Edits to an antibody against HspR

The target is the putative heat shock protein HspR, from the Terrabacteria group: MNRPAATEPWFSIGVVARMVNLHPQTLRLYERVGLIAPARSPGNVRLYSESDVERLHKICRLTDELGVNLAAVEVIMRLTDTIEQLQREIETMKAMCEEWKRPGRSGEVTPNTGEEAQ

The starting antibody Fv, with heavy (HC) and light (LC) chains each numbered sequentially: VH: QVQLQQSGPRLVRPSQTLSLTCAISGDSVSSIKAAWSWIRQSPSRGLEWLGRTKYRSRWINDYAVSVKSRITVNPDTSRNQFTLQLNSVTPEDTALYYCARIYFKFDGNGIDVSFYWGQGTLVTVSS VL: QSALTQPASVSGSPGQSITISCTGTSSDGEDLDFVNWYQQHPDKAPKVLLYEVSKRASGVSSRFSGSKSGNTASLTISGLQAEDQADYHCSSDSDTEPEVFGGGTKLTVL

In silico complex, binder last:
């Protein structure tokens, strides 16, 4: 079986529970409160991606290794999501700025495009 | 204190779209601690959960399998409300429709949950 | 589809304790982790009494308690009062839906 892309949802709740050493009940609770958001099949079966598993490992590290309580985990994960969203927006804005700067460095500064700009 | 006020038509013809609105006061439809649901109640099928919208970094919608092909739940942040649209209705969609808020409050290592239901809207589907 | 089975009716006298059961099927037995209990008076919306099997919603009397054993959840009302006469519904999370309801139980206070 070929490995799916990191965002492709294909792991069942039972598989993920074993992968992250959590009870399926805990995974359902995390979904209810919004700590994770697995995809759903047409029959509404929960399907997790590798990105979902990575998110769960981050949550488990906060709770188990660093002793962070669940309320603080929720805040941390929400702030992390916000930071990631802002970083994506910054990258989009940078790409737009680079397009505005790229009118063709060889072509736009002379009567003949590019020849005299060197 | 949250309040939910429902509105919409009480009579819908078969094959048309049922559309109901739940206006929210005392909270925001985009509250990251809330989930917004539609539930209906009929004598023949009792209480049935229909669908839900919630905002968690993005809008997440979930729908009951029995209506998934016909239902849409839409949040509207500008009017602070959420709507139910149920397409292609039949007389079996006749029911008392409720909107509801489920609110999640983190309490250390636990989660407290509170619930608030709207007043209900009886919708009859008949020709 | 999973179904939750409740008795159609129960009755009790003031001051007594009564219990209403909510039973899942073996195919959905593990779904009783998030049982809710609702009280519904005539012509009113359901009101949540208990969630997560045994946690009382804010403002709900300690006369209402919940438990589960195997594939059956139970609502117990102690010190029965006239205003407890209502319909009672259970619900639970399932693999496919966040809430599946039982058929409801009419409680009559004698």
């Amino acid at each position: 079986m070929n490995r799916p892309a990191a965002t492709e949802p294909w792991f069942s709740i039972g598989v993920v529970a074993r992968m992250v050493n959590l009870h399926p009940q805990t995974l359902r609770l995390y979904e209810r409160v919004g700590l994770i958001a697995p995809a759903r099949s047409p029959g509404n079966v929960r399907l997790y991606s590798e990105s979902d598993v990575e998110r769960l490992h981050k949550i488990c590290r906060l709770t188990d290794e660093l002793g962070v309580n669940l309320a603080a985990v929720e805040v941390i994960m929400r702030l992390t999501d916000t930071i990631e969203q802002l970083q994506r927006e910054i990258e989009t804005m940078k790409a737009m700025c680079e397009e505005w700067k790229r009118p063709g460095r060889s072509g736009e500064v002379t009567p003949n495009t590019g020849e005299e700009a060197q | 204190q949250v309040q939910l006020q429902q509105s919409g038509p009480r009579l819908v013809r078969p094959s048309q779209t049922l559309s109901l609105t739940c206006a929210i006061s005392g909270d925001s439809v985009s509250s990251i601690k809330a989930a917004w649901s539609w539930i209906r109640q009929s004598p023949s099928r009792g209480l049935e959960w229909l669908g839900r919208t919630k905002y968690r970094s993005r809008w997440i919608n979930d729908y009951a399998v029995s209506v998934k092909s016909r239902i849409t739940v839409n949040p509207d942040t500008s009017r602070n409300q959420f709507t139910l649209q149920l397409n292609s209705v039949t007389p079996e969609d006749t029911a008392l429709y409720y909107c509801a808020r489920i609110y999640f409050k983190f309490d250390g290592n636990g989660i407290d949950v509170s619930f608030y239901w709207g007043q209900g809207t009886l919708v009859t589907v008949s020709s | 589809q999973s179904a939750l089975t409740q008795p159609a009716s129960v009755s009790g006298s003031p001051g007594q304790s009564i219990t209403i059961s909510c039973t899942g099927t073996s195919s959905d037995g593990e779904d009783l982790d998030f049982v809710n209990w609702y009280q519904q008076h005539p012509d009113k919306a359901p009101k949540v009494l208990l969630y997560e099997v045994s946690k009382r919603a804010s403002g709900v009397s300690s006369r209402f308690s919940g438990s589960k054993s195997g594939n059956t959840a139970s609502l117990t009302i102690s010190g029965l009062q006239a205003e407890d006469q209502a319909d009672y519904h259970c619900s639970s999370d399932s693999d496919t839906e966040p809430e599946v309801f039982g058929g409801g139980t009419k409680l009559t206070v004698l």

All structures and binding effects here are computed rather than measured, and may be mistaken.

HC Phe106 rests against target Val33, Leu70, Ala71 and Glu74, and LC Phe34 against target Gln25, Leu29 and Arg32. Where does a design with HC F106M and LC F34Y land relative to the start? On par, by prediction, so the start remains the running best. Methionine, also hydrophobic, keeps the same partners, while tyrosine retains only Arg32.

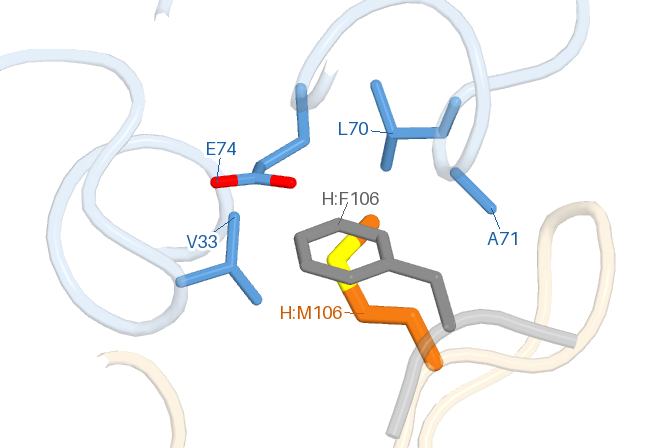
HC F106M beside target Val33, Leu70, Ala71 and Glu74, with the old side chain gray, the new orange and the target blue. These views use one predicted model apiece and draw its polar contacts as dashes; the text goes by what most predictions agree on, which may be fewer bonds.

Is binding preserved with HC F106M alone, on that same helical patch? Yes, predicted binding is essentially preserved. The patch stays covered, though HC Ser57 loses its hydrogen bond to target Asp81. An aromatic ring seems optional here.

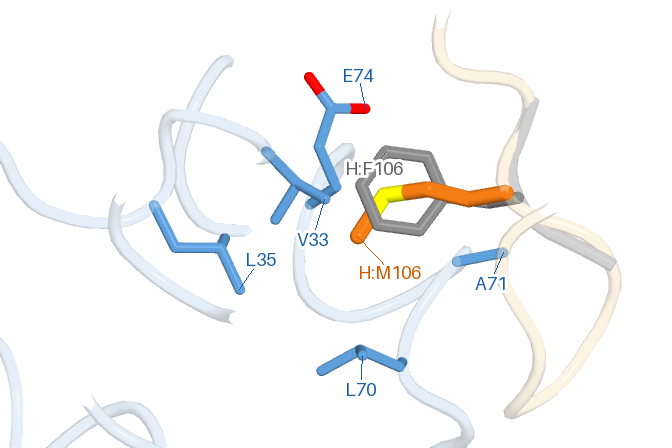
HC F106M beside target Val33, Leu35, Leu70, Ala71 and Glu74.

HC Asn109 touches target Asn69 and hydrogen-bonds to the Leu70 backbone, while LC Asp93 forms salt bridges with target Arg28 and Arg46. With HC N109L and LC D93A, would the binder hold on more firmly? No, far less firmly, the prediction says. No reliable bound arrangement emerges. Removing polar groups with matching partners is a plausible cause.

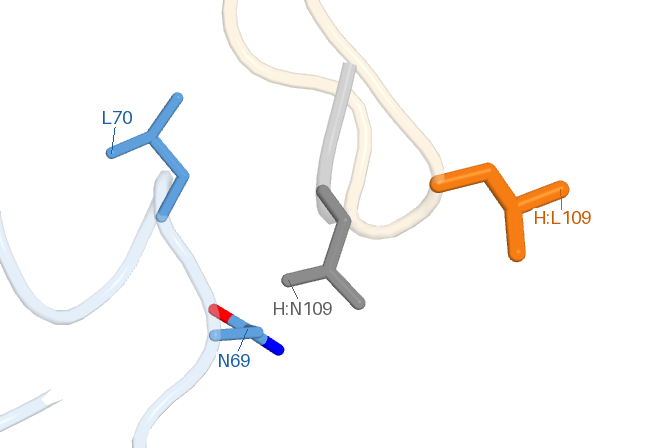
HC N109L, overlaid on the earlier design's pose, beside target Asn69 and Leu70.

HC Ile32, in CDR-H1, lies against target Arg78, and HC Phe106 covers the patch around target Val33. Tighter or looser binding after HC I32W and HC F106M? Neither, really, as modelled. Both replacements keep the old partners, and LC Asp31 gains a salt bridge to target Arg28. Tryptophan's extra bulk apparently adds little.

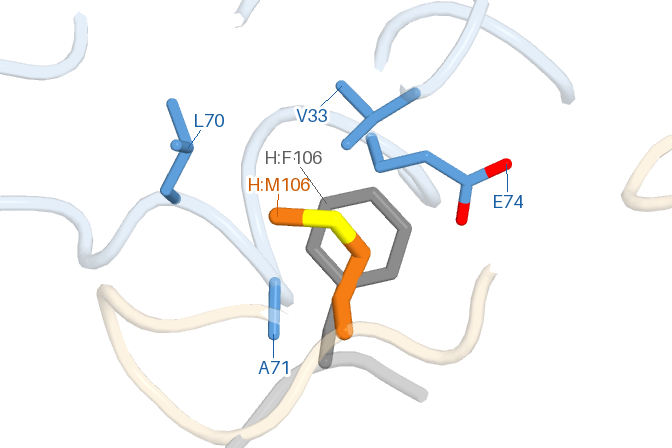
HC F106M beside target Val33, Leu70, Ala71 and Glu74.

Where does HC N109I, replacing the CDR-H3 asparagine that meets target Asn69 and Leu70, land relative to the running best? Below it in predicted binding, with the antibody's placement uncertain. Isoleucine's branched side chain cannot hydrogen-bond, and may suit neither the loop's shape nor the nearby target backbone.

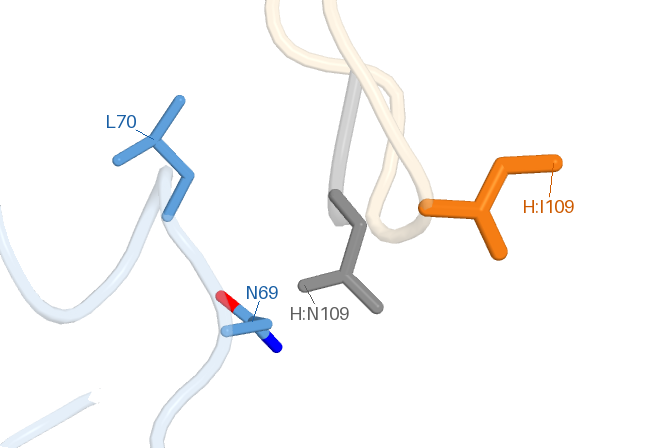
HC N109I beside target Asn69 and Leu70.

HC Gly108 bonds backbone to backbone with target Ala71, while LC Asp33 touches target Gln25 and pairs with Arg28. Is binding preserved with HC G108K and LC D33N? Yes, it is computed to be much the same. The lysine only grazes target Asn69 and Ala71, and HC Asn109 loses its contacts. New hydrogen bonds, from LC Asn33 to target Gln25 and from the LC Thr96 backbone to target Arg40, may compensate.

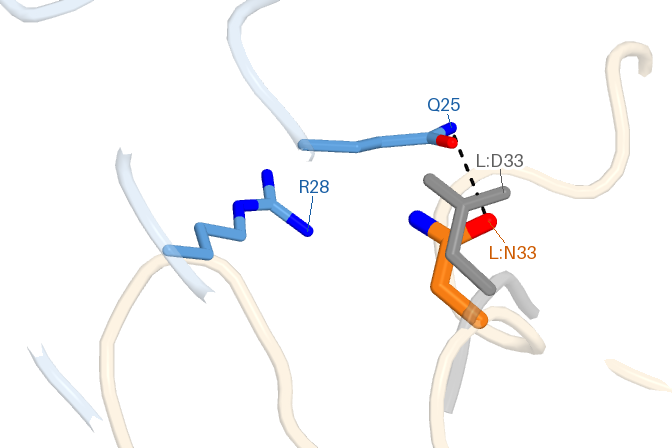
LC D33N beside target Gln25 and Arg28.

If HC I32S shortened the side chain lying on target Arg78, would the binder grip more firmly? No, its expected grip is about as before. Serine scarcely reaches Arg78, suggesting that this contact contributes little.

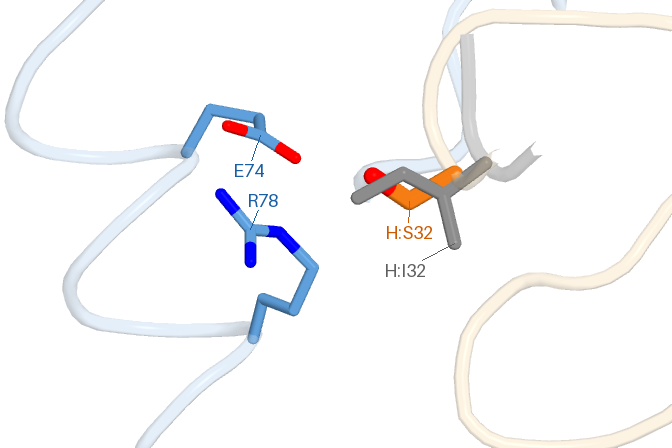
HC I32S beside target Glu74 and Arg78.

LC Leu32, in CDR-L1, has no lasting contact with the target. Tighter or looser after LC L32I? Neither, by prediction. Isoleucine also stays clear, and HC Ser57 loses its bond to target Asp81. Target Arg28 swaps its salt bridge from LC Asp93 to LC Glu30, perhaps an even trade.

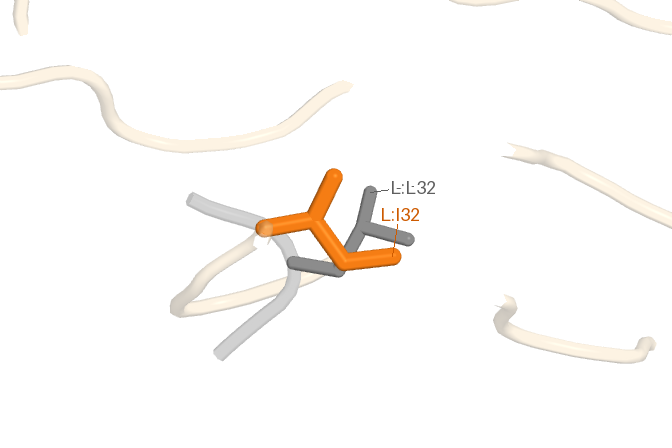
LC L32I, with no target residue near enough to draw.

Neither LC Asp31, in CDR-L1, nor LC Pro98, in CDR-L3, touches the target consistently. Where does a design with LC D31E and LC P98L land? Above the running best in predicted binding, so both edits carry forward. The glutamate stays off the target, while the leucine brushes target Glu31, Arg32, Arg40 and Arg46. HC Arg52 gains hydrogen bonds to the target backbone at Glu31 and Arg32, and HC Lys54 trades its Glu31 bond for contact with target Val33. Leucine may help reseat the interface, but neither edit is tested alone.

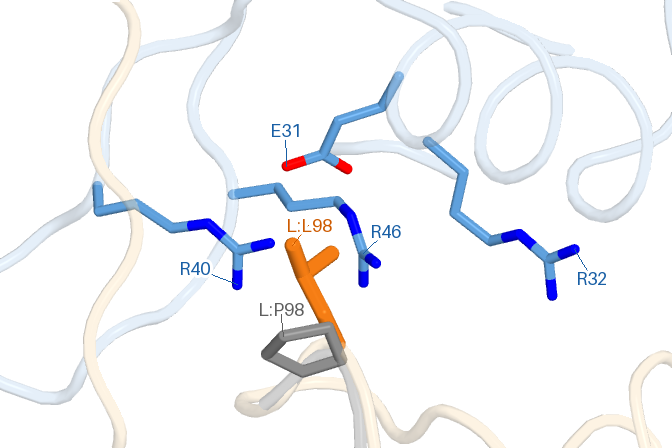
LC P98L beside target Glu31, Arg32, Arg40 and Arg46.

HC Gly110 sits in CDR-H3 without a regular target partner. Is binding preserved with HC G110N? Preserved and improved, as modelled, making this the running best. Asparagine finds no regular partner either, though HC Val65 now touches target Gly43. The contacts do not readily explain the gain; replacing a flexible glycine might steady the loop.

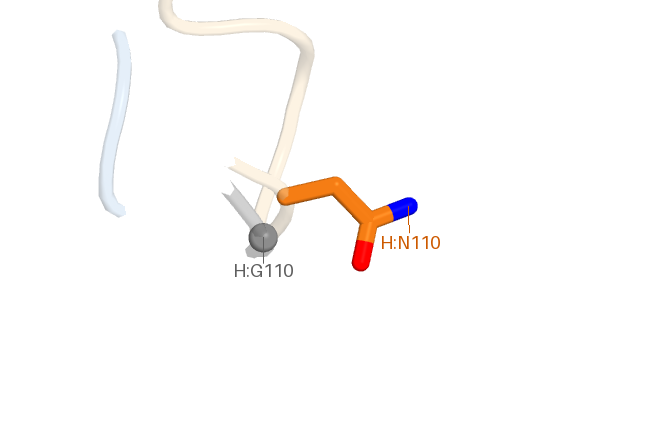
HC G110N, with no target residue near enough to draw.

LC Phe34 lies on target Gln25, Leu29 and Arg32, and LC Leu98 skims target Glu31 and nearby arginines. With LC F34Y and LC L98G, would the binder hold on more firmly? No, its predicted hold is far weaker. Tyrosine keeps Leu29 and Arg32 and bonds to the Gln25 backbone, while glycine just grazes target Asn44. HC Arg52 loses its bonds to the target backbone, although other polar contacts form. Since tyrosine was tolerated in an earlier pairing, losing leucine is the likelier cause, though unproven.

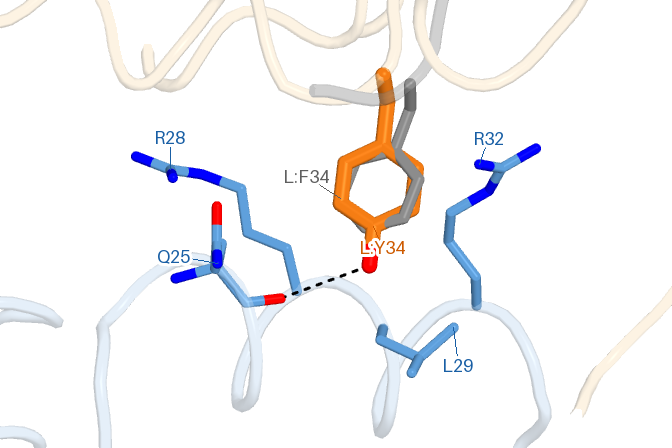
LC F34Y beside target Gln25, Arg28, Leu29 and Arg32.

Tighter or looser after LC F34W enlarges the ring on that same target helix? Neither, really, in the computed result. Tryptophan keeps target Leu29 and Arg32 but gives up Gln25, so the site seems to accept a larger aromatic without rewarding it.

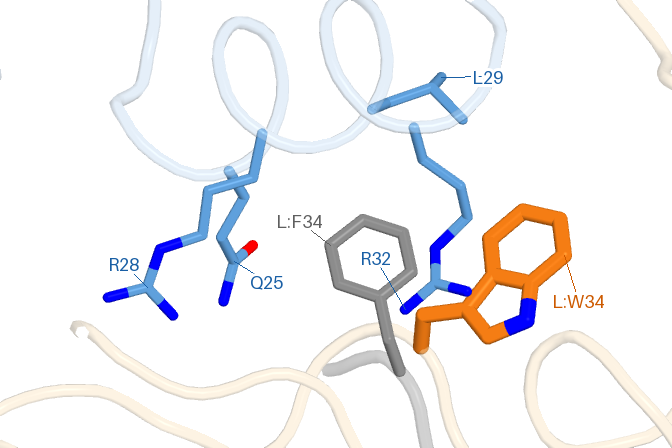
LC F34W beside target Gln25, Arg28, Leu29 and Arg32.

HC Lys54, in CDR-H2, now rests on target Val33 and Gly34. Where does HC K54L land relative to the running best? Above it, by prediction, and the edit is kept. Leucine touches those residues only lightly. HC Arg56 shifts its hydrogen bonding from the target backbone at Gly34 and Glu74 to Val33 and escapes the like charge of target Arg55, while HC Ser57 settles against target Asp81. Less positive charge near an arginine-rich surface may be the benefit.

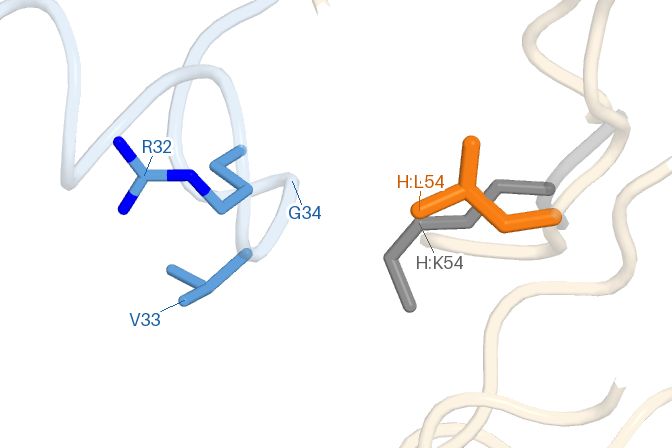
HC K54L beside target Arg32, Val33 and Gly34.

LC Asp93 and LC Asp95, in CDR-L3, both form salt bridges with target Arg28, and the latter's backbone bonds to target Arg40 and Arg46. Is binding preserved with LC D93Y and LC D95I? No, predicted binding is greatly reduced. Tyrosine merely leans on Arg28, and isoleucine keeps only the Arg46 bond. Lost charge pairing probably explains the drop, though each edit's share is unknown.

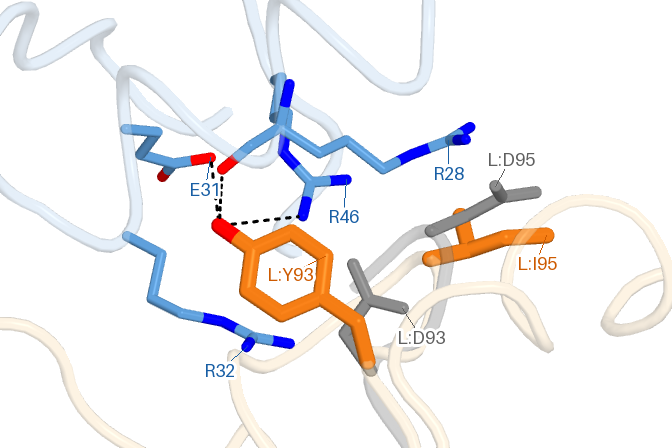
LC D93Y and LC D95I beside target Arg28, Glu31, Arg32 and Arg46.

HC Gly108 bonds to the target backbone at Leu70 and Ala71, and LC Leu98 lightly meets target Glu31 and Arg40. Would HC G108V with LC L98N give a firmer hold? No, a weaker one is expected. Valine rests on target Asn69 without those bonds, HC Asn109 loses its contacts, and LC Asn98 only brushes target Arg32. Similar HC losses were tolerated in the design with HC G108K, so valine's branching or the missing leucine may matter here.

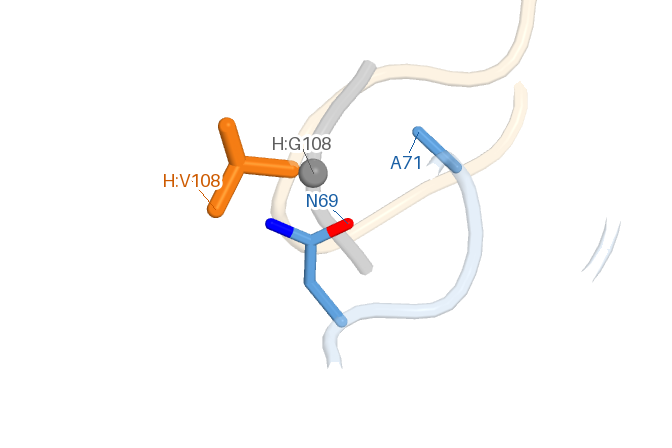
HC G108V beside target Asn69 and Ala71.

HC Phe104, in CDR-H3, presses on target Arg32 and Val33. Tighter or looser after HC F104P? Looser, as modelled. Proline keeps only Val33, HC Ile111 leaves target Leu70, and LC Asp95 loses its bond to target Arg40, though LC Leu98 moves onto target Glu31. Proline covers less surface, and its constrained backbone may distort the loop.

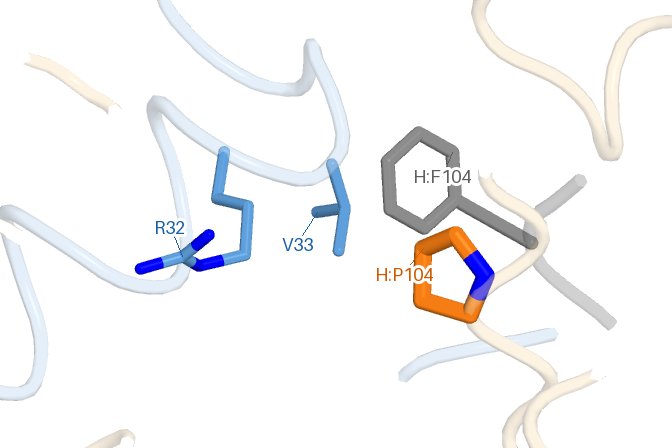
HC F104P beside target Arg32 and Val33.

The best design overall carries HC K54L, HC G110N, LC D31E and LC P98L, and is predicted to bind far better than the start: VH: QVQLQQSGPRLVRPSQTLSLTCAISGDSVSSIKAAWSWIRQSPSRGLEWLGRTLYRSRWINDYAVSVKSRITVNPDTSRNQFTLQLNSVTPEDTALYYCARIYFKFDGNNIDVSFYWGQGTLVTVSS VL: QSALTQPASVSGSPGQSITISCTGTSSDGEELDFVNWYQQHPDKAPKVLLYEVSKRASGVSSRFSGSKSGNTASLTISGLQAEDQADYHCSSDSDTELEVFGGGTKLTVL

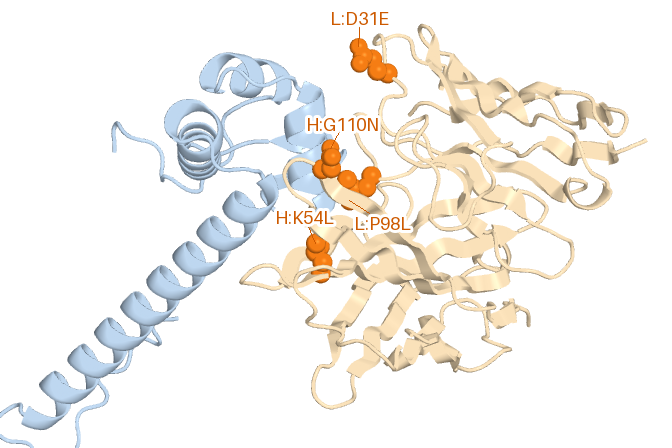
The final complex, with the target pale blue, the binder pale orange and side chains that differ from the start as orange spheres.

What, then, does this target want from a binder? The predictions favor hydrophobic CDR-H3 side chains, HC Phe104, HC Phe106 and HC Ile111, over the helical surface around target Leu29, Val33 and Leu70, with HC Gly108 and HC Asn109 bonding to the adjacent backbone. They favor acidic LC Asp93 and LC Asp95 facing target Arg28, with an aromatic ring at LC 34 alongside. Positions with little direct contact also count: leucine at HC 54, asparagine at HC 110 and probably leucine at LC 98, which accompanies the bonds from HC Arg52 to the target backbone.

Size seems to matter little at HC 32, and methionine can serve at HC 106. The predictions argue against proline at HC 104, branched hydrophobic residues at HC 109, removing the CDR-L3 acids and, less certainly, glycine or asparagine at LC 98.